Student: The target is a MIP18 family-like domain from Candidatus Micrarchaeota, and the binder is an antibody Fv, numbered sequentially along each chain.

Target: MLTKKDVVDVLMGCKDPELDADIVNLGLIYGISIAEGKDVKVTLTMTSAMCPVTSLILADAQLRLEGLPGVGKVELDLVWDPMWNPDMMSDELKYRNT

Starting design: VH: EVKLLESGPGLVQPSQTLSLTCTVSGFSLTSRSVSWVRQPPGKGLEWIAAILGNGLIVYNSALKSRLSINRDTSKSQVFLKMNSLQTEDTAIYFCTRMFEIEPEDYWGPGTMVTVSS VL: DIQMTQSPPSLSASLGDKVTITCQASQDIRNNLAWYQQKPGKAPRQLIRYAKYLALGTPSRFSGSGSGRDFSFSISNVASEDIASYYCLQTSFPLTFGAGTKLEIK

The predicted pose of the binder on its target:
């Protein structure tokens, strides 16, 4: 049975190439649901609605989640409310440059 | 058992459009991604495009202006089209379900496409 | 796009040798790297995933290491069935193969 931790661990492998940080530490993941122990839905956002790499980040996340053992369908729900802001980043990421 | 099988025209002339089909079995196209990879004779591997389980499409940046990928999920088929063929597009074309956490990747046997007059 | 610089382009080894192939990424890719083997006339086959984990059926004499930008793949105790080309692949879209390394046994 898949867990939310399994999903988070996979998403930590997905980077925003412009910010050189994974989408979990960036605070881009708003929610995770798992139906019937296999069907995954991730609610997420991006740092900007005009980002030309948005489709690449979504495709990376989709591919990696499809690789989870026993996973069924994977849905990504891209949302813009609430709008992302830098305070949503993990403390480690916010203060990495002192 | 997961299987992928490519089919295509074999010989095509320059400037024509390549149409390739990947027929899959053992998994649903709505649950897993399929990629196309090509290899010119005697040369290395080049990833071309993918269509993901949720329908997202990604192309090789250098080729994307000539590429179109789509699928018919009810027939378990993925289609690749490449416009404006040139002789350097001569290659073996593979479809593949590559790179999973577990257990292994799956590749078709490949189909040779020769672009020549 | 992420570029992969693979070296050497070819290698000649004796049976029982240890050989090492390297790939360098143009930017930090963490552990998002796989190694593939392709025997003549065959489709490629994944040997190593996430830089260091053996794929199903990969003999233990194969190994991978590295993270970030610099990655290595080694074959210890090279055998005649190892005659093949080897490719690294960075696994963030758009996907990018290294140029390949042809291994020959002398």
């Amino acid at each position: 049975m898949l867990t939310k931790k399994d999903v988070v661990d996979v998403l930590m492998g997905c980077k925003d190439p412009e910010l050189d940080a994974d989408i979990v530490n960036l605070g881009l993941i708003y929610g995770i649901s798992i139906a019937e122990g296999k069907d995954v839905k991730v609610t997420l956002t991006m740092t900007s609605a005009m980002c030309p790499v948005t489709s690449l980040i979504l495709a990376d996340a989709q591919l990696r989640l499809e690789g989870l053992p026993g996973v069924g369908k994977v849905e990504l729900d891209l949302v813009w409310d609430p709008m992302w802001n830098p305070d949503m980043m993990s403390d480690e990421l916010k203060y990495r440059n002192t | 058992e997961v299987k992928l099988l490519e089919s295509g025209p074999g010989l095509v002339q320059p400037s024509q459009t390549l149409s390739l089909t990947c027929t899959v079995s053992g998994f649903s196209l709505t649950s897993r991604s399929v990629s196309w990879v090509r290899q010119p004779p005697g040369k290395g591997l080049e990833w071309i495009a993918a269509i993901l389980g949720n329908g997202l499409i990604v192309y090789n940046s250098a080729l994307k202006s000539r590429l179109s990928i789509n699928r018919d999920t009810s027939k378990s088929q993925v289609f690749l089209k490449m416009n404006s063929l040139q002789t350097e597009d001569t290659a073996i074309y593979f479809c593949t379900r590559m790179f999973e956490i577990e257990p292994e990747d799956y590749w078709g046997p490949g189909t040779m496409v020769t672009v020549s007059s | 796009d992420i570029q992969m610089t693979q070296s050497p382009p070819s290698l000649s080894a004796s049976l029982g040798d240890k050989v090492t192939i390297t790939c360098q990424a143009s930017q930090d890719i963490r552990n998002n790297l796989a190694w593939y083997q392709q025997k003549p006339g065959k489709a490629p086959r994944q040997l190593i995933r996430y830089a260091k984990y053996l794929a199903l059926g990969t003999p233990s004499r194969f190994s991978g290491s590295g993270s970030g930008r610099d990655f290595s793949f080694s074959i210890s105790n090279v055998a005649s069935e190892d005659i093949a080309s080897y490719y690294c692949l960075q696994t963030s879209f758009p996907l990018t193969f290294g140029a390949g390394t042809k291994l020959e046994i002398k």

Where does the antibody sit?

Tutor: Mainly on the target's helical stretch from S55 to G67, and beside it around V10 to K15. The structures and binding outcomes we discuss are all computed, not measured.

Student: VH R32, in CDR-H1, hydrogen-bonds to the backbone of target V71. We need to decide what to keep, so should VH R32Q bind worse than the starting design?

Tutor: Yes, it is predicted to bind worse, and no reliable pose emerges. Glutamine is shorter and uncharged, so it may not match arginine's reach to the target backbone.

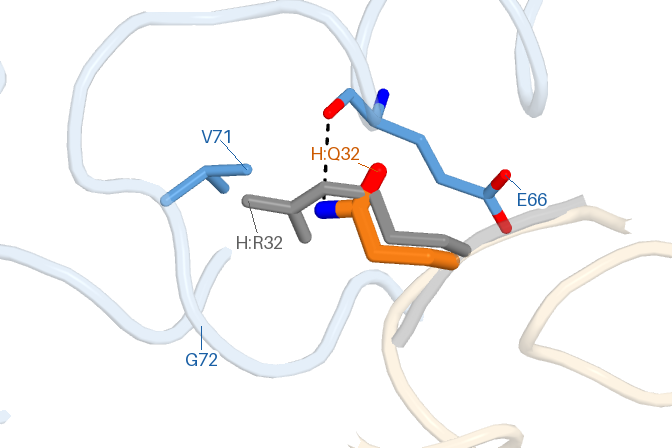
VH R32Q near target E66, V71 and G72, with the old side chain gray, the new one orange and the target's residues blue. Dashes in these pictures mark polar contacts in a single prediction; the text follows the consensus of the predictions, so the two can differ.

Student: VL R30, in CDR-L1, hydrogen-bonds to the backbone of target M12, lies against K15 and forms a salt bridge with D22. Does VL R30M strengthen binding?

Tutor: Yes, predicted binding strengthens, and this becomes the running best. Methionine gives up both polar bonds and rests against target G13 and K15. Removing a positive charge beside that lysine, while keeping a long chain to pack with, may outweigh the lost salt bridge.

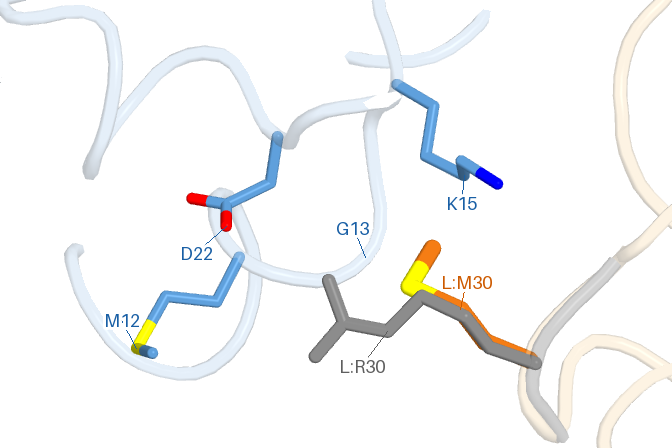
VL R30M with target M12, G13, K15 and D22.

Student: VL F93, in CDR-L3, covers target A59, D60 and L63, and makes a backbone hydrogen bond to D60. Is the VL F93I variant a poorer binder than the running best?

Tutor: Yes, a poorer one in the model. Isoleucine touches the same residues, but the hydrogen bond goes and VL P94 loses target L56, although VH I101 gains contact with R64. The flat ring probably seats this loop better than a branched chain does.

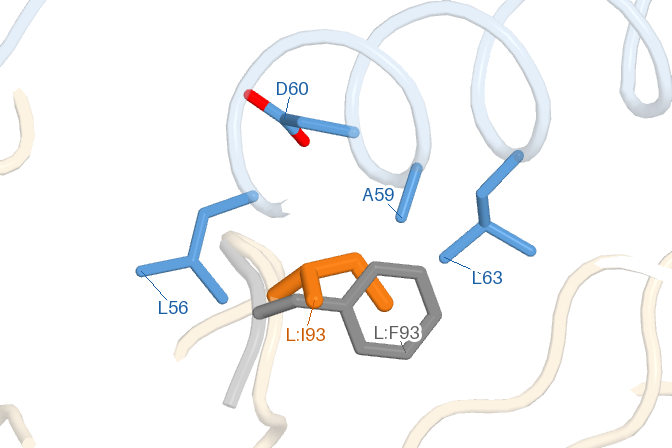
VL F93I with target L56, A59, D60 and L63.

Student: VH G53, in CDR-H2, makes a backbone hydrogen bond to target E66. Is VH G53M predicted to bind more strongly?

Tutor: No, it appears to bind more weakly. The antibody takes a different pose, with methionine against target P17 to D20 and a backbone bond to P17. The original pose may leave no room for a side chain here.

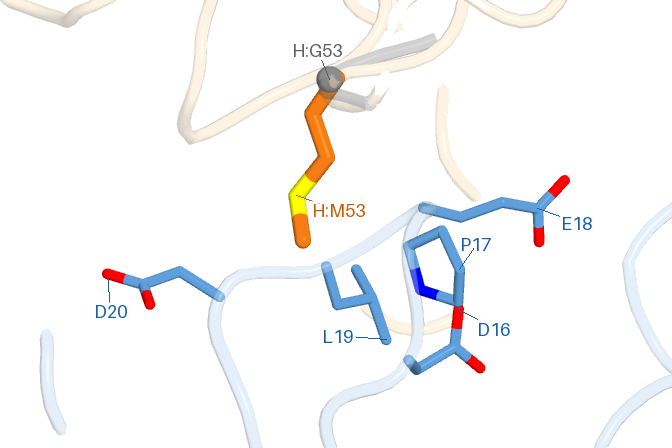
VH G53M with target D16 to D20, the two designs superimposed.

Student: VH S33, in CDR-H1, bonds through its backbone to target E66, and VL S92, in CDR-L3, hydrogen-bonds to R64. What's the verdict on VH S33H + VL S92Q?

Tutor: Unfavourable, with far weaker predicted binding. In a different pose, the histidine grazes target E18 and the glutamine lies on M50. Either larger side chain could crowd the original interface, but their effects can't be separated.

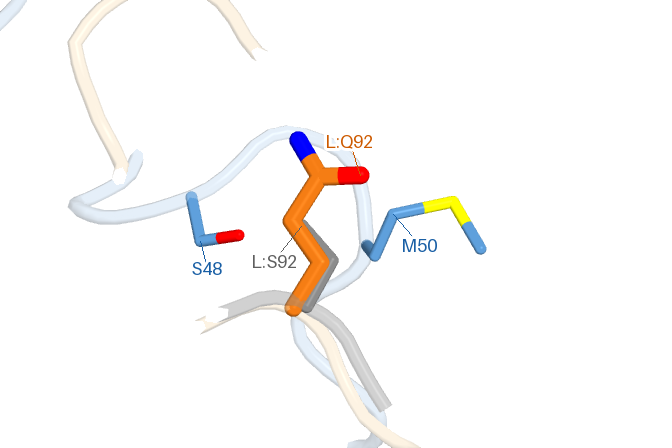
VL S92Q with target S48 and M50, the two designs superimposed.

Student: VH I101, in CDR-H3, rests on target V10 and G67. Does VH I101E bind less well than the running best?

Tutor: No, it is predicted to bind better, so it joins VL R30M in the running best. Glutamate rests on the same residues, so the contacts don't explain the gain. Its charge might suit nearby target R64, but no salt bridge appears.

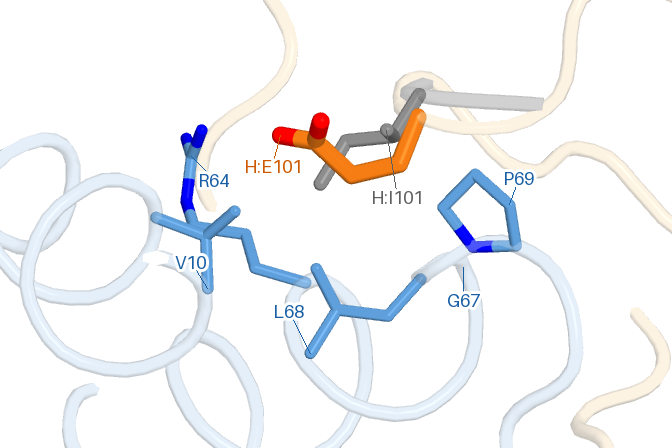
VH I101E with target V10, R64, G67, L68 and P69.

Student: VH L52, in CDR-H2, sits against target A59, Q62 and L63. Should VH L52I bind worse than the running best?

Tutor: Yes, far worse by prediction. Isoleucine keeps A59 and Q62 but loses L63. It is as large and oily as leucine but branches closer to the backbone, which suggests that exact shape matters here.

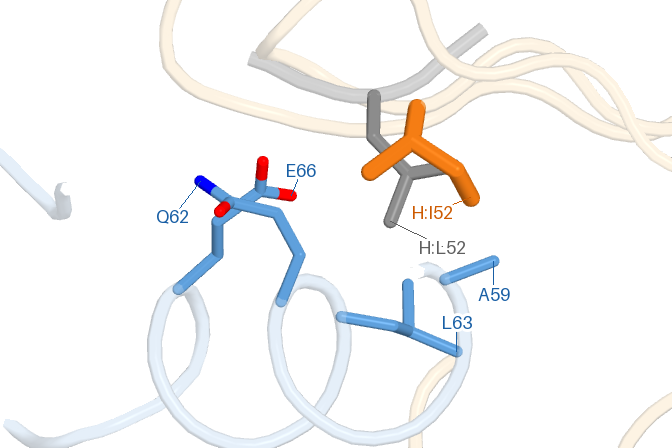
VH L52I with target A59, Q62, L63 and E66.

Student: VH G53 has its backbone bond to target E66, while VH V58, also in CDR-H2, only brushes L56 and A59. Does VH G53E + VH V58T strengthen binding?

Tutor: No, predicted binding gets far weaker, with no dependable pose. Glutamate would bring bulk and a like charge toward target E66. That fits the earlier trouble with replacing this glycine, though the threonine may contribute.

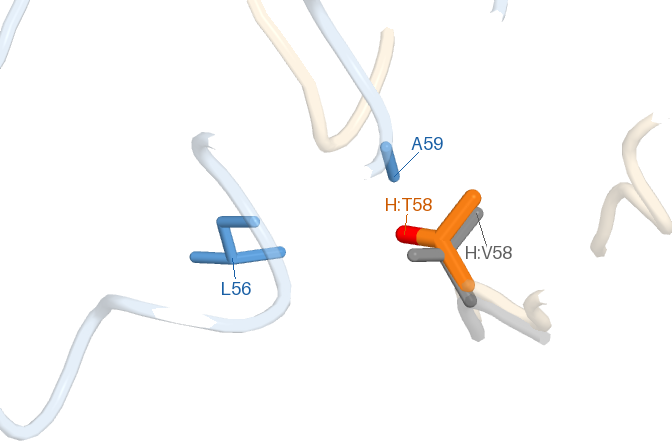
VH V58T with target L56 and A59, the two designs superimposed.

Student: VL P94, in CDR-L3, leans on target L56, and VH G53 still bonds to E66. Is VH G53T + VL P94S a poorer binder than the running best?

Tutor: Yes, it is predicted to be much poorer, and the model settles on no clear pose. Threonine may crowd the glycine's position, while serine gives up proline's rigidity and nonpolar ring. Either could be responsible.

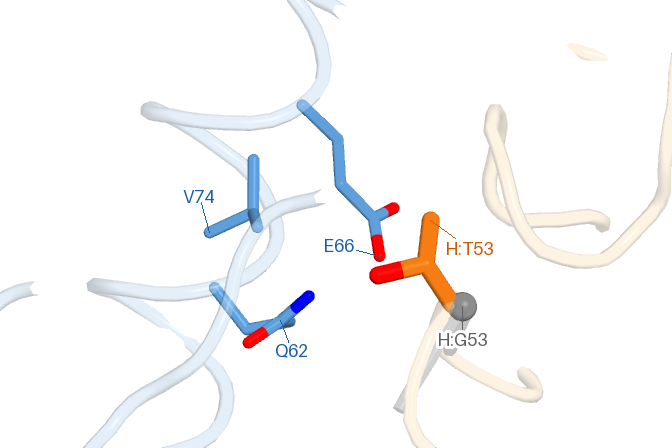
VH G53T with target Q62, E66 and V74, the two designs superimposed.

Student: VL N32, in CDR-L1, hydrogen-bonds to target R64 and the backbone of G13. VL F93 covers A59, D60 and L63. Is VL N32W + VL F93K predicted to bind more strongly?

Tutor: No, it appears to bind far more weakly, without a trustworthy pose. Tryptophan is unlikely to reproduce the small amide's bonds, and lysine puts a charge where a ring covered a partly nonpolar patch. Neither can be blamed alone.

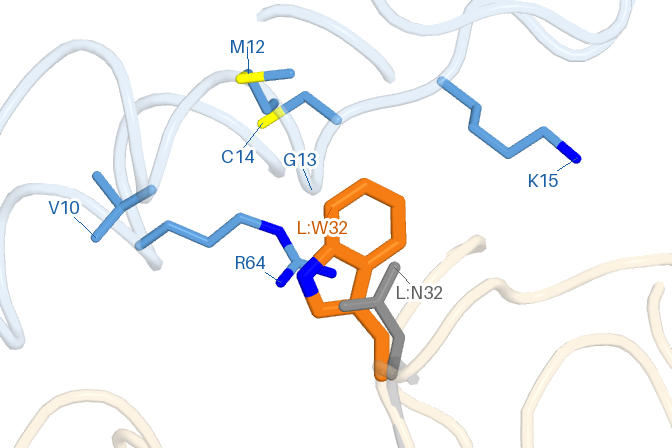
VL N32W with target V10, M12 to K15 and R64, the two designs superimposed.

Student: In the running best, VL S92 only lightly touches target G13, D60 and R64. What's the verdict on VL S92D?

Tutor: Unfavourable, as predicted binding weakens. The aspartate lands near target D60, and across the interface VH E101 loses V10 and VH E102 loses G67. Repulsion between the aspartates probably nudges the antibody, so even a light contact can restrict what fits.

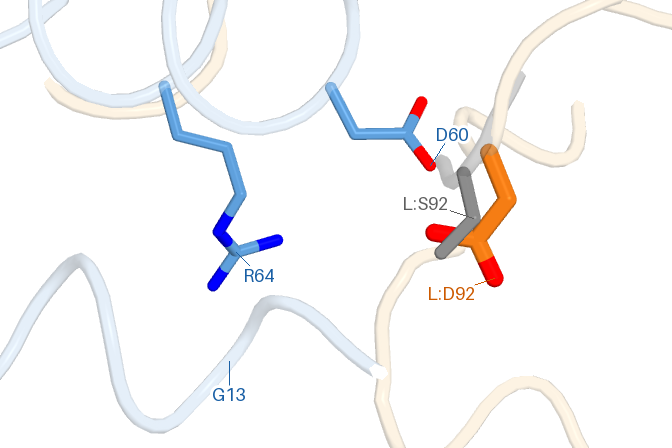
VL S92D with target G13, D60 and R64.

Student: VH S33 bonds through its backbone to target E66, and VH E101 rests on V10 and G67. Does VH S33D + VH E101A bind less well than the running best?

Tutor: Yes, far less well in the prediction, and no convincing pose is found. Aspartate could repel target E66, and alanine removes most of a side chain that lay on the target. The pair doesn't tell us which matters more.

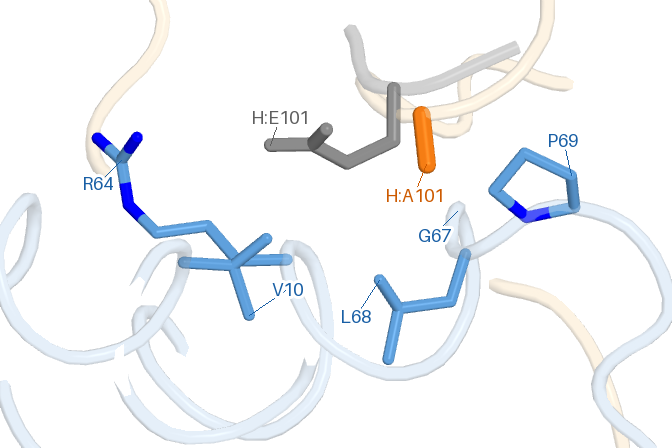
VH E101A with target V10, R64, G67, L68 and P69, the two designs superimposed.

Student: In CDR-H3, VH F99 lies against target E66 and G67, and VH E100 just grazes R64. Should VH F99S + VH E100V bind worse than the running best?

Tutor: No, it is expected to bind better, and both edits enter the running best. Serine has no stable contact with the target, while valine settles against L63 and R64. Nonpolar packing there may be worth more than a loosely placed charge, and losing the ring may let the loop adjust. Neither edit can claim the credit alone.

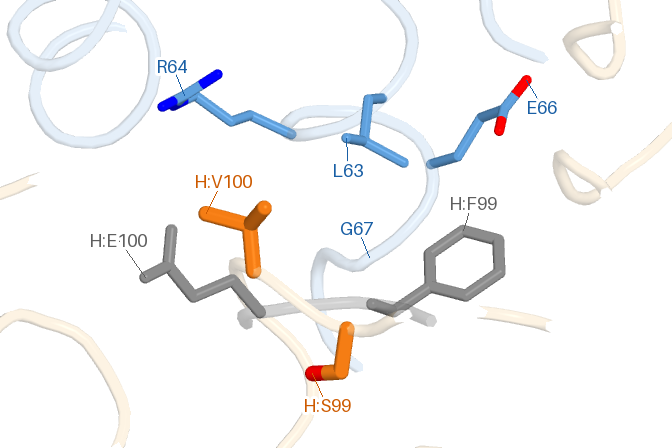
VH F99S + VH E100V with target L63, R64, E66 and G67.

Student: VH L52 still sits against target A59, Q62 and L63. Does VH L52H strengthen binding?

Tutor: No, predicted binding gets far weaker. The pose shifts, histidine touches and hydrogen-bonds to target E18, and VH R32 loses its packing against E66. A polar ring, like isoleucine earlier, seems unable to reproduce leucine's fit.

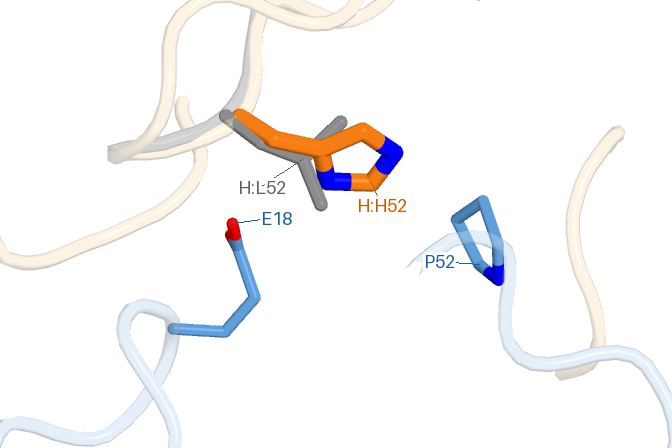
VH L52H with target E18 and P52, the two designs superimposed.

Student: VH S33 still has its backbone bond to target E66. Is VH S33N a poorer binder than the running best?

Tutor: No, it is predicted to be about equivalent, and the running best keeps serine. Asparagine preserves the backbone bond and adds contact with target L63, without a clear benefit. A modest, neutral side chain seems to be tolerated here.

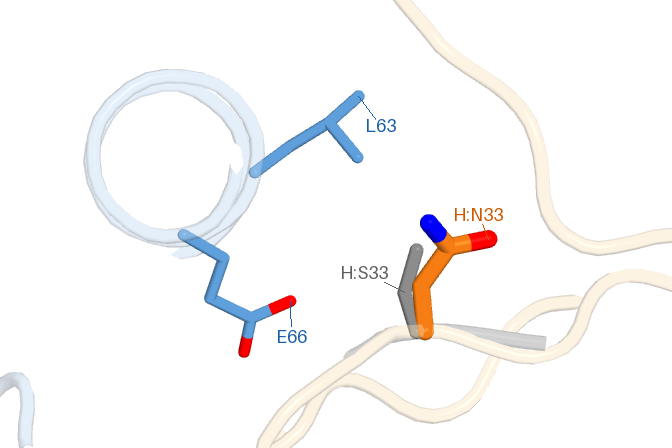
VH S33N with target L63 and E66.

Student: Which design is best overall?

Tutor: The one carrying VL R30M + VH F99S + VH E100V + VH I101E. It is predicted to bind far better than the starting design, with a confidently modelled interface.

Final design: VH: EVKLLESGPGLVQPSQTLSLTCTVSGFSLTSRSVSWVRQPPGKGLEWIAAILGNGLIVYNSALKSRLSINRDTSKSQVFLKMNSLQTEDTAIYFCTRMSVEEPEDYWGPGTMVTVSS VL: DIQMTQSPPSLSASLGDKVTITCQASQDIMNNLAWYQQKPGKAPRQLIRYAKYLALGTPSRFSGSGSGRDFSFSISNVASEDIASYYCLQTSFPLTFGAGTKLEIK

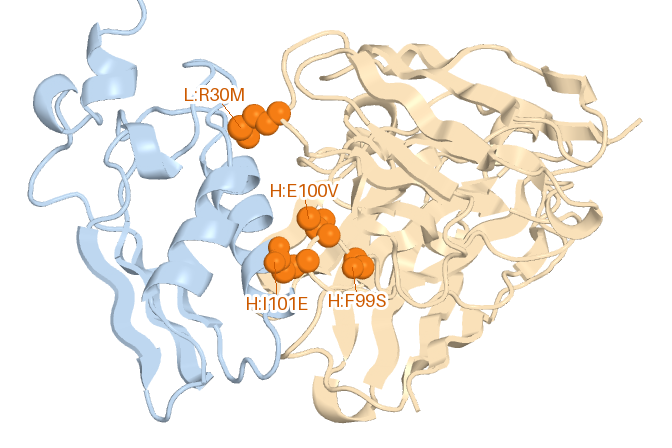
The final complex, with the target pale blue, the binder pale orange and side chains that differ from the start as orange spheres.

Student: So what does this target want from a binder?

Tutor: The predictions favor a close nonpolar fit over target A59 and L63, with leucine at VH 52 and phenylalanine at VL 93, and VL P94 beside them on L56. Hydrogen bonds surround that patch. VH R32, S33 and G53 engage target E66, VH N54 meets Q62, and VL N32 and T91 hold R64. Arginine is preferred to glutamine at VH 32, serine or asparagine suits VH 33, and VH 53 is best left as glycine, since every variant replacing it fares worse.

The predicted gains come from methionine at VL 30 beside target K15, glutamate at VH 101 over V10 and G67, and serine at VH 99 together with valine at VH 100, which lies on L63 and R64.

The predictions argue against a negative charge at VL 92 near target D60 and, less certainly, against acids or bulky side chains facing E66. They also disfavor swapping isoleucine into VH 52 or VL 93, where shape seems to matter as much as hydrophobicity.